# Substitutions in a minibinder against a bacterial clan AA aspartic protease

Target protease sequence: MITGRVNADYEAVVVLDLQGLTGETRRLEAVVDTGFSGFLTVTPATAAELELPFLMMGRALLADGSEAQFPVHSAVVLWDDQPVSVDVEAADTTPLVGMRLLEGFRVCADAYDGGLVTIQLLT

Starting minibinder, 86 residues: GRYSLNAEAYEEDGEWYYVDDGERYYLEDSETRFIEEDGETILVAQGYVDDNFVILVIEEDEDGNYSALVSIYDVDPNNWETTEIR

A model of the two together, with the target as the first chain:
Amino acid sequence: MITGRVNADYEAVVVLDLQGLTGETRRLEAVVDTGFSGFLTVTPATAAELELPFLMMGRALLADGSEAQFPVHSAVVLWDDQPVSVDVEAADTTPLVGMRLLEGFRVCADAYDGGLVTIQLLT
Amino acid sequence: GRYSLNAEAYEEDGEWYYVDDGERYYLEDSETRFIEEDGETILVAQGYVDDNFVILVIEEDEDGNYSALVSIYDVDPNNWETTEIR
């Protein structure tokens, strides 16, 4: 089970460990975003510092119908105590956890500042 | 990225460029954003230099001079990943 907290901006925040090519590990705060269809975003600085392998360019369709462009990297996340290979988007936003990483899990959030967030594997 | 370097960075009339080996590299079709990460504000500029996508992670010193960690990505126009953020 993964746990986190709702913050003062009403975001459901979780902490995860991201492993780079060099074996270096980064502890990362990310916002759970069910509107994001990918796995995970990280900042460009994090992708560079961990030397994440480049895969390809990506584009995101935004709510206003526009496109944003970003490089896509490969990484390993410790997710519910399991190493998971993911595509990470190096985007200039707060890191996001998307629906592809949440697949097979139930997300619950007590929607108030300091409320509990849980992400639990479905049976 | 595919290539990374540290370089001096400059802004002229809303356009960013970096200097490598005495040459200026201007970001075309660029956008600049402030990003909050771990309670810190990070300045990022991104755009194209020729056919490469380029990201500058920018730091300003106390004298107002900029330096950047420059990441340079080779773009394959036929190989892109598409997602949604809604």

The site on the target includes a helix bearing Pro44 and Ala45, a strand running from Met56 to Leu62, and another from Gln69 to His73. Its charged residues include Arg26, Arg59, Glu89 and Asp92. All structures and binding outcomes here are computed, not measured.

Each variant is built on the best design so far, the incumbent, and compared with it. The first incumbent is the starting design, which has no reliable placement on the target.

## The target helix

Should the binder carry leucine in place of Val57, its affinity is predicted to rise sharply. The binder now takes a defined position, with Leu57 against target Pro44 and Ala45. The longer hydrophobic side chain probably reaches a surface that valine cannot cover. This variant becomes the incumbent.

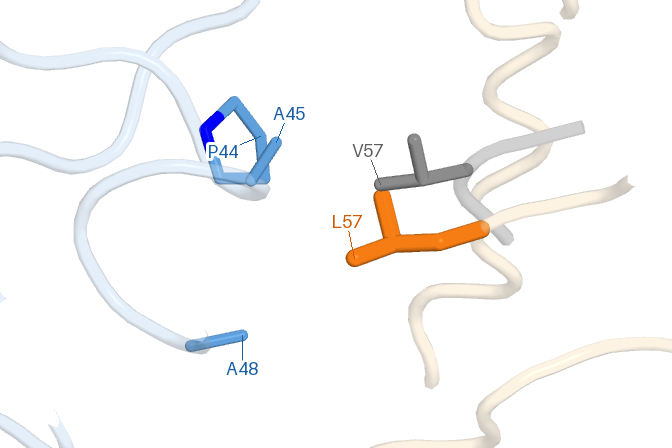
Leucine (new, orange) in place of Val57 (old, gray), beside target Pro44, Ala45 and Ala48 (blue). Here and below, any dashes link polar atoms that lie close in one sampled model; the text follows the consensus of the predictions, so the two can differ.

## The binder's C-terminal strand and preceding loop

For tyrosine in place of Glu81, the prediction is that binding goes up. Both residues form backbone hydrogen bonds with target Met57 and Arg59 and touch target Met56 and Val72. Glutamate, however, puts a negative charge near target Asp87 and Glu89, whereas tyrosine rests against both and hydrogen-bonds to Asp87. Relief of repulsion plausibly contributes, and Tyr81 is carried forward.

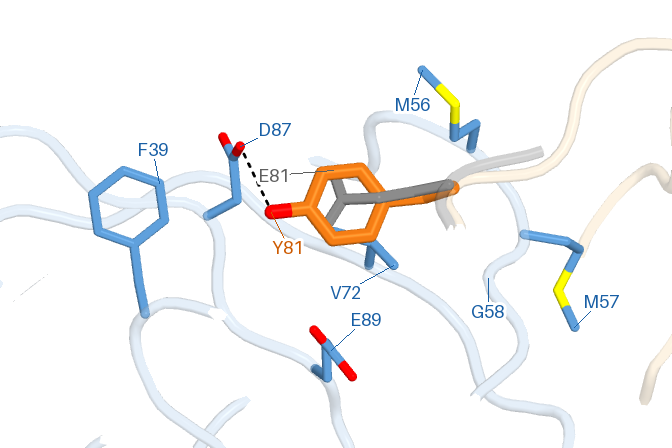
Tyrosine in place of Glu81, with target Met56, Val72, Asp87 and Glu89.

Alanine in place of Trp80 is predicted to strongly disfavor complex formation. From its loop, tryptophan lies across target Met57, Gly58, Arg59 and Gln69. With alanine the binder cannot be placed reliably, presumably because a methyl group covers so little of that surface. Trp80 stays.

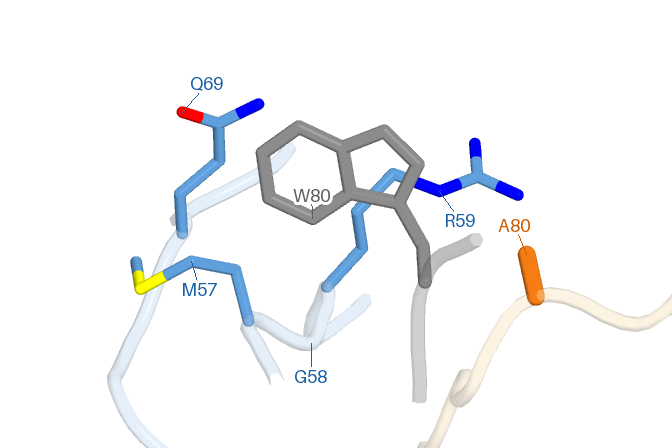
Alanine in place of Trp80, with target Met57, Gly58, Arg59 and Gln69.

Glutamine in place of Glu84 rates as about neutral for predicted binding. Either residue hydrogen-bonds to target Ser37 through its backbone, which may explain why removing the charge matters little. The incumbent is unchanged.

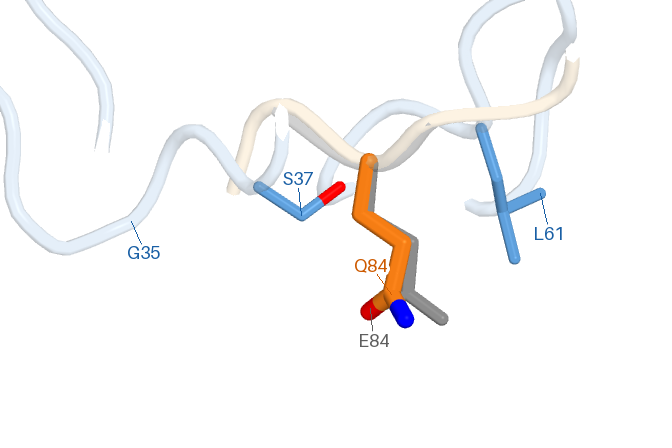
Glutamine in place of Glu84, with target Gly35, Ser37 and Leu61.

## Charged patches

Should the binder carry tryptophan in place of Asp38 and histidine in place of Glu84, its affinity is expected to fall steeply. The salt bridge from loop residue Asp38 to target Arg26 disappears, and the binder shifts, with Trp38 against a patch including target Val76, Val77 and Leu78. His84 keeps the backbone bonds to target Ser37 and adds contact with target Leu61. Neither substitution is tested alone, and neither is kept.

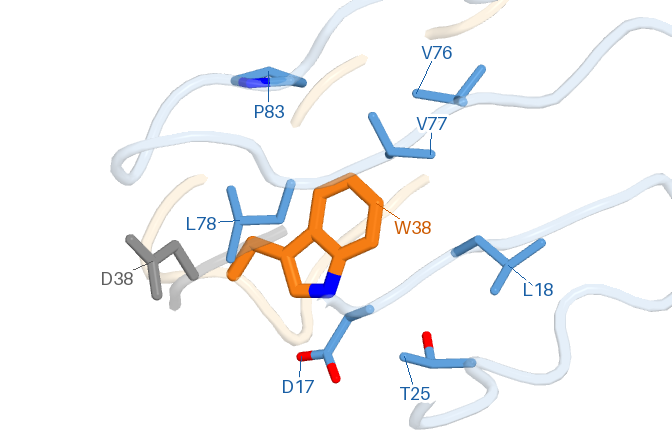
Tryptophan in place of Asp38, with target Val76, Val77 and Leu78 and the old binder overlaid on the new pose.

The computed call for tyrosine in place of Glu37 is that binding is far down. Glutamate at this strand position forms a salt bridge with target Arg26 and hydrogen bonds with target Thr43 and Thr46. Tyrosine leaves no dependable binding mode, suggesting that these interactions outweigh any repulsion from nearby target Glu49. Glu37 is retained.

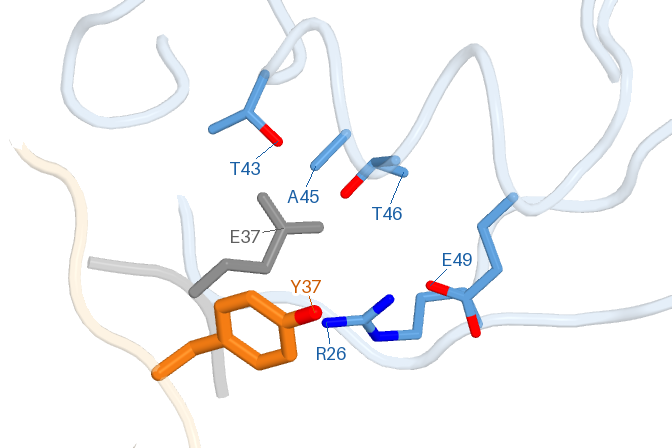
Tyrosine in place of Glu37, overlaid on the earlier pose, with target Arg26, Thr43, Thr46 and Glu49.

Arginine in place of Tyr81 is expected to disfavor complex formation severely. Although target Asp87 and Glu89 might seem to invite a positive charge, the binder adopts a different pose, in which the Arg81 backbone pairs with target Thr25 instead of Met57 and Arg59. The contacts do not explain the move. The incumbent keeps Tyr81.

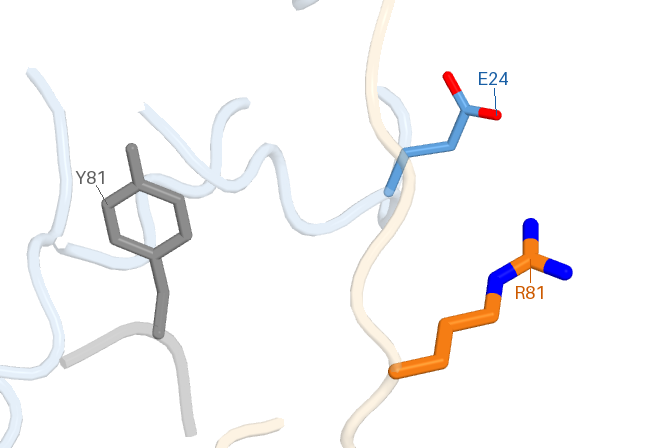
Arginine in place of Tyr81, with target Glu24 and the old binder overlaid on the new pose.

## Target loops at Phe54 and Asp92

Serine in place of Arg2 rates as a winner for predicted binding. In the binder's first strand, arginine touches target Phe54 and hydrogen-bonds to the backbone of target Leu52. Serine keeps only the Phe54 contact, so the contacts do not account for the gain; a short side chain may simply cost less to immobilize. Ser2 joins the incumbent.

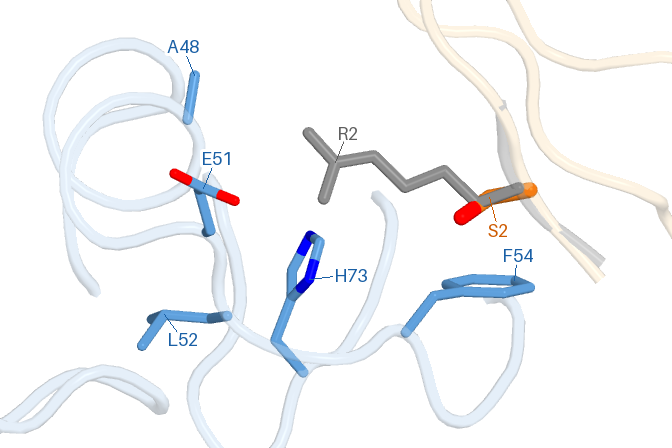
Serine in place of Arg2, with target Leu52 and Phe54.

Should the binder carry glutamine in place of Arg33 and valine in place of Leu69, both in strands, its modelled affinity holds roughly steady. Gln33 still touches target Asp92 but gives up the salt bridge, and Val69 loses a marginal contact with target Ala48. Both interactions appear dispensable, unless the effects cancel. The pair is not adopted.

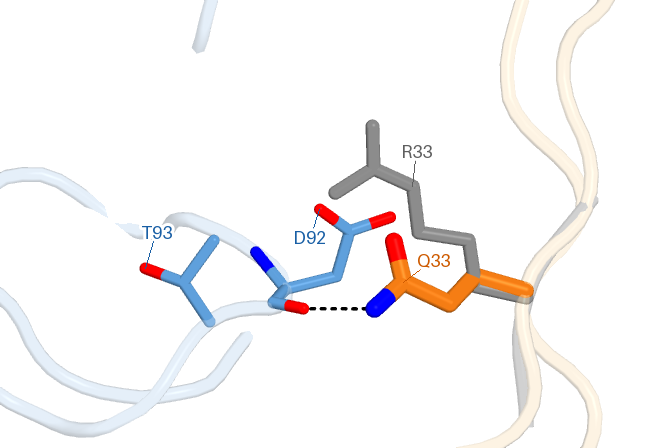
Glutamine in place of Arg33, with target Asp92 and Thr93.

## The surface around target Pro71

For threonine in place of Tyr73, the prediction is that binding drops sharply. The tyrosine ring extends from a binder strand to target Phe54, Met57, Pro71 and His73. Threonine is probably too short to span them, and the variant has no well-defined position on the target. Tyr73 stays.

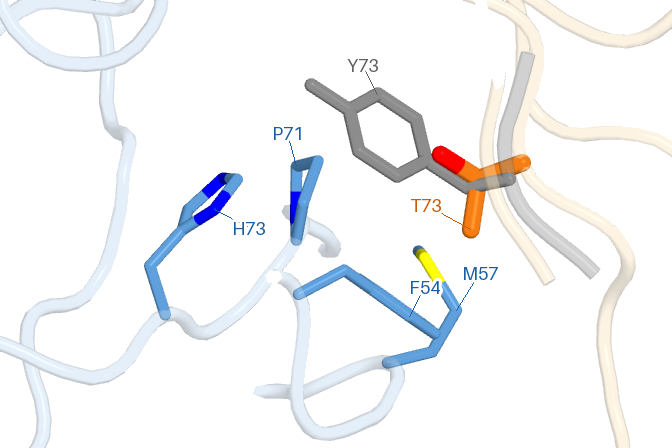
Threonine in place of Tyr73, with target Phe54, Met57, Pro71 and His73.

Methionine in place of Phe53 likely disfavors formation of the modelled complex. This strand residue keeps its contact with target Met57 but trades target Pro71 for Gln69 and Phe70. New contacts elsewhere, including a hydrogen bond from binder Thr82 to target Arg59, do not compensate. A rigid ring may suit the proline surface better, and Phe53 is retained.

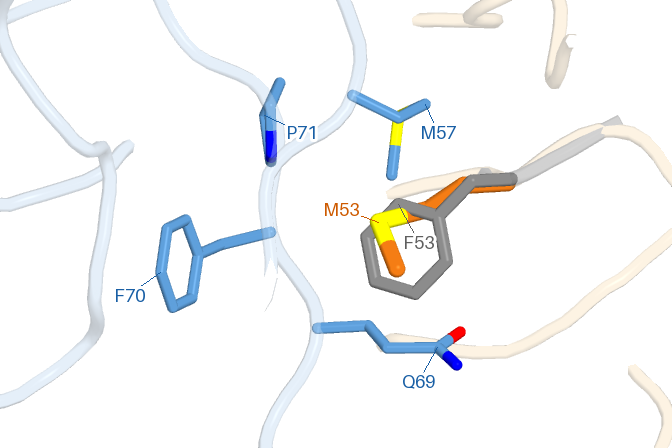
Methionine in place of Phe53, with target Met57, Gln69, Phe70 and Pro71.

## The paired strands and their surroundings

Aspartate in place of Thr82 comes out about neutral for computed binding. Threonine only grazes target Arg59, while aspartate forms a salt bridge with it. Binder Thr83 meanwhile loses contact with target Phe36, which, along with the cost of desolvating the charges, may offset the bridge. The incumbent keeps Thr82.

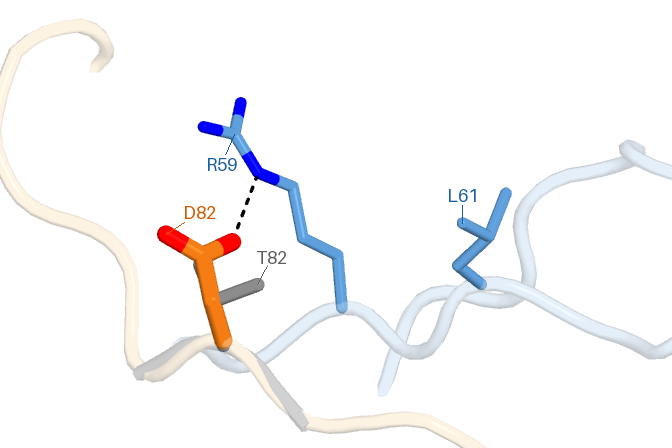
Aspartate in place of Thr82, with target Arg59 and Leu61.

Should the binder carry tyrosine in place of Arg33 and serine in place of Tyr81, its affinity is predicted to rise. Tyr33 rests on target Asp92 without the salt bridge. Ser81 preserves the backbone pairing and the contact with target Met56, but no longer reaches target Val72, Asp87 or Glu89. Among other adjustments, binder Ile35 exchanges target Asp92 for Ala45, and binder Tyr73 leaves target Met57. The gain cannot be assigned to either substitution, and both enter the incumbent.

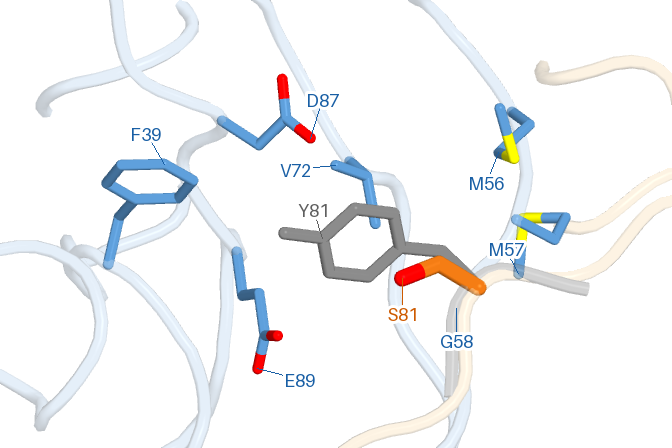
Serine in place of Tyr81, with target Met56, Val72, Asp87 and Glu89.

The computed call for leucine in place of Tyr73 is that binding is much weaker. Leucine meets target Phe54 and Pro71 but not His73, and binder Ile35 and Ile55 lose contacts around the target helix. Together with the threonine variant, this suggests that the position needs an aromatic ring's reach and shape. Tyr73 again stays.

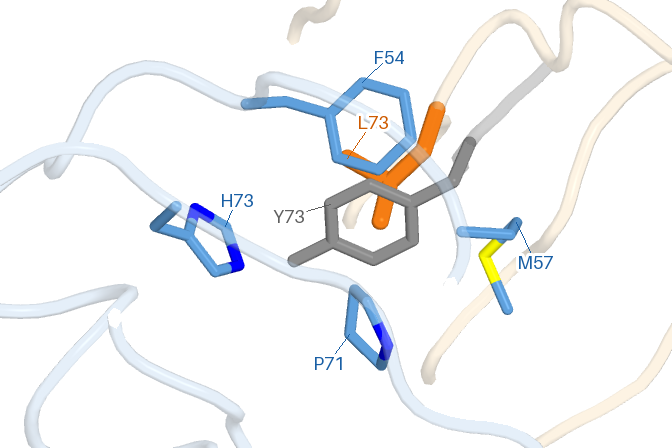
Leucine in place of Tyr73, with target Phe54, Pro71 and His73.

Leucine in place of Trp80 is predicted to disfavor complex formation. It touches target Met57 but leaves target Gly58, Arg59 and Gln69 out of reach. The penalty is milder than that for alanine, consistent with partial coverage of the surface under the indole. Trp80 is retained.

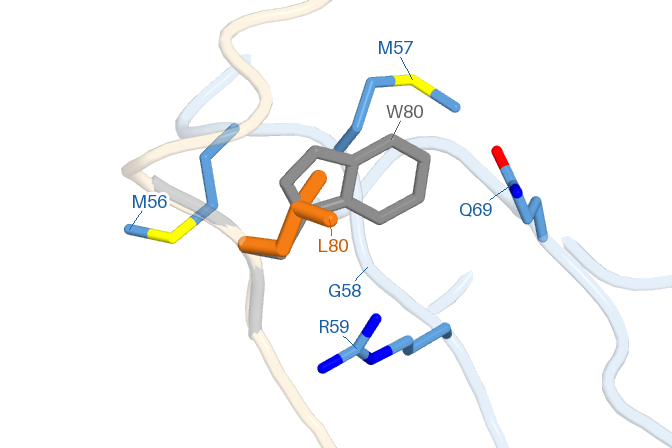
Leucine in place of Trp80, with target Met57, Gly58, Arg59 and Gln69.

Lysine in place of Thr83 rates as a loser for predicted binding. Threonine hydrogen-bonds to target Glu89 and pairs its backbone with target Arg59 and Leu61. Lysine gains a salt bridge to Glu89 but loses the Leu61 bond, and binder Glu84 loses its bonds to target Ser37. The long side chain appears to disturb the strand pairing, and Thr83 stays.

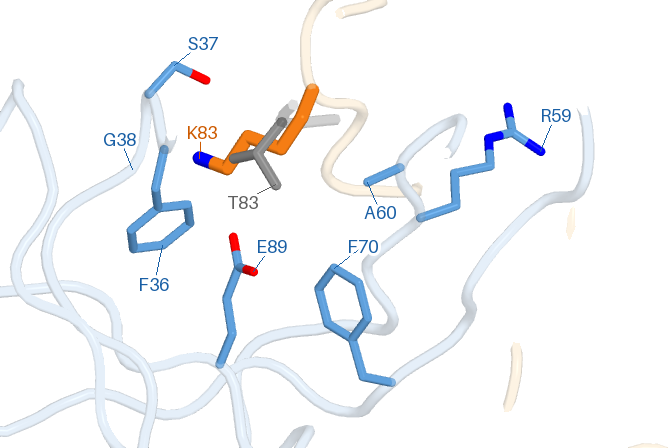
Lysine in place of Thr83, with target Ser37, Arg59 and Glu89.

Should the binder carry glutamate in place of Ser81 and arginine in place of Thr83, its affinity is expected to fall. Glu81 returns a negative charge near target Asp87 and Glu89. Arg83 keeps its backbone pairing and forms a salt bridge with Glu89, but binder Glu84 loses its bonds to target Ser37, and binder Ile85 leaves target Phe36. Either substitution could be responsible, and neither is kept.

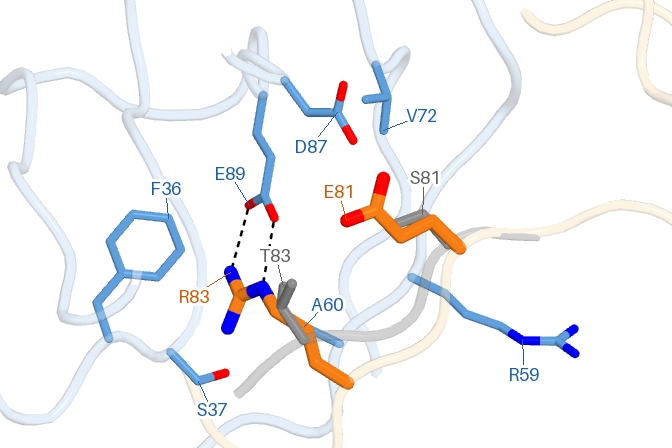
Arginine in place of Thr83 and glutamate in place of Ser81, with target Phe36, Ser37, Asp87 and Glu89.

## The interface as a whole

The best design carries Ser2, Tyr33, Leu57 and Ser81, and is predicted to bind far better than the start, with a confidently modelled interface.

Final sequence: GSYSLNAEAYEEDGEWYYVDDGERYYLEDSETYFIEEDGETILVAQGYVDDNFVILLIEEDEDGNYSALVSIYDVDPNNWSTTEIR

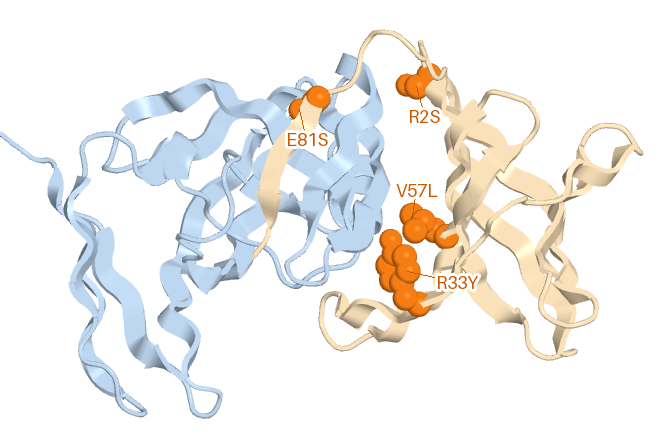
The final complex, with the target in pale blue, the binder in pale orange and side chains that differ from the start as orange spheres.

The predictions favor a binder whose residues 81 to 85 pair, backbone to backbone, with target Met57, Arg59, Leu61 and Ala63 while also bonding to target Ser37. Along this binder strand they prefer an uncharged residue at 81 and threonine at 83, and they tolerate aspartate at 82 or glutamine at 84.

They also favor broad aromatic side chains: Trp80 over target Met57 to Arg59, Phe53 on target Met57 and Pro71, and Tyr73 against target Phe54, Pro71 and His73. Binder Leu57 supplies hydrophobic reach to the target helix, while acidic Glu37, probably helped by Asp38, engages target Arg26.

The predictions argue against replacing those aromatic residues with smaller or aliphatic ones, and against bulky rings in place of the acids. They also discourage long cationic side chains at 81 or 83, where a salt bridge to the target does not appear to repay lost backbone hydrogen bonds.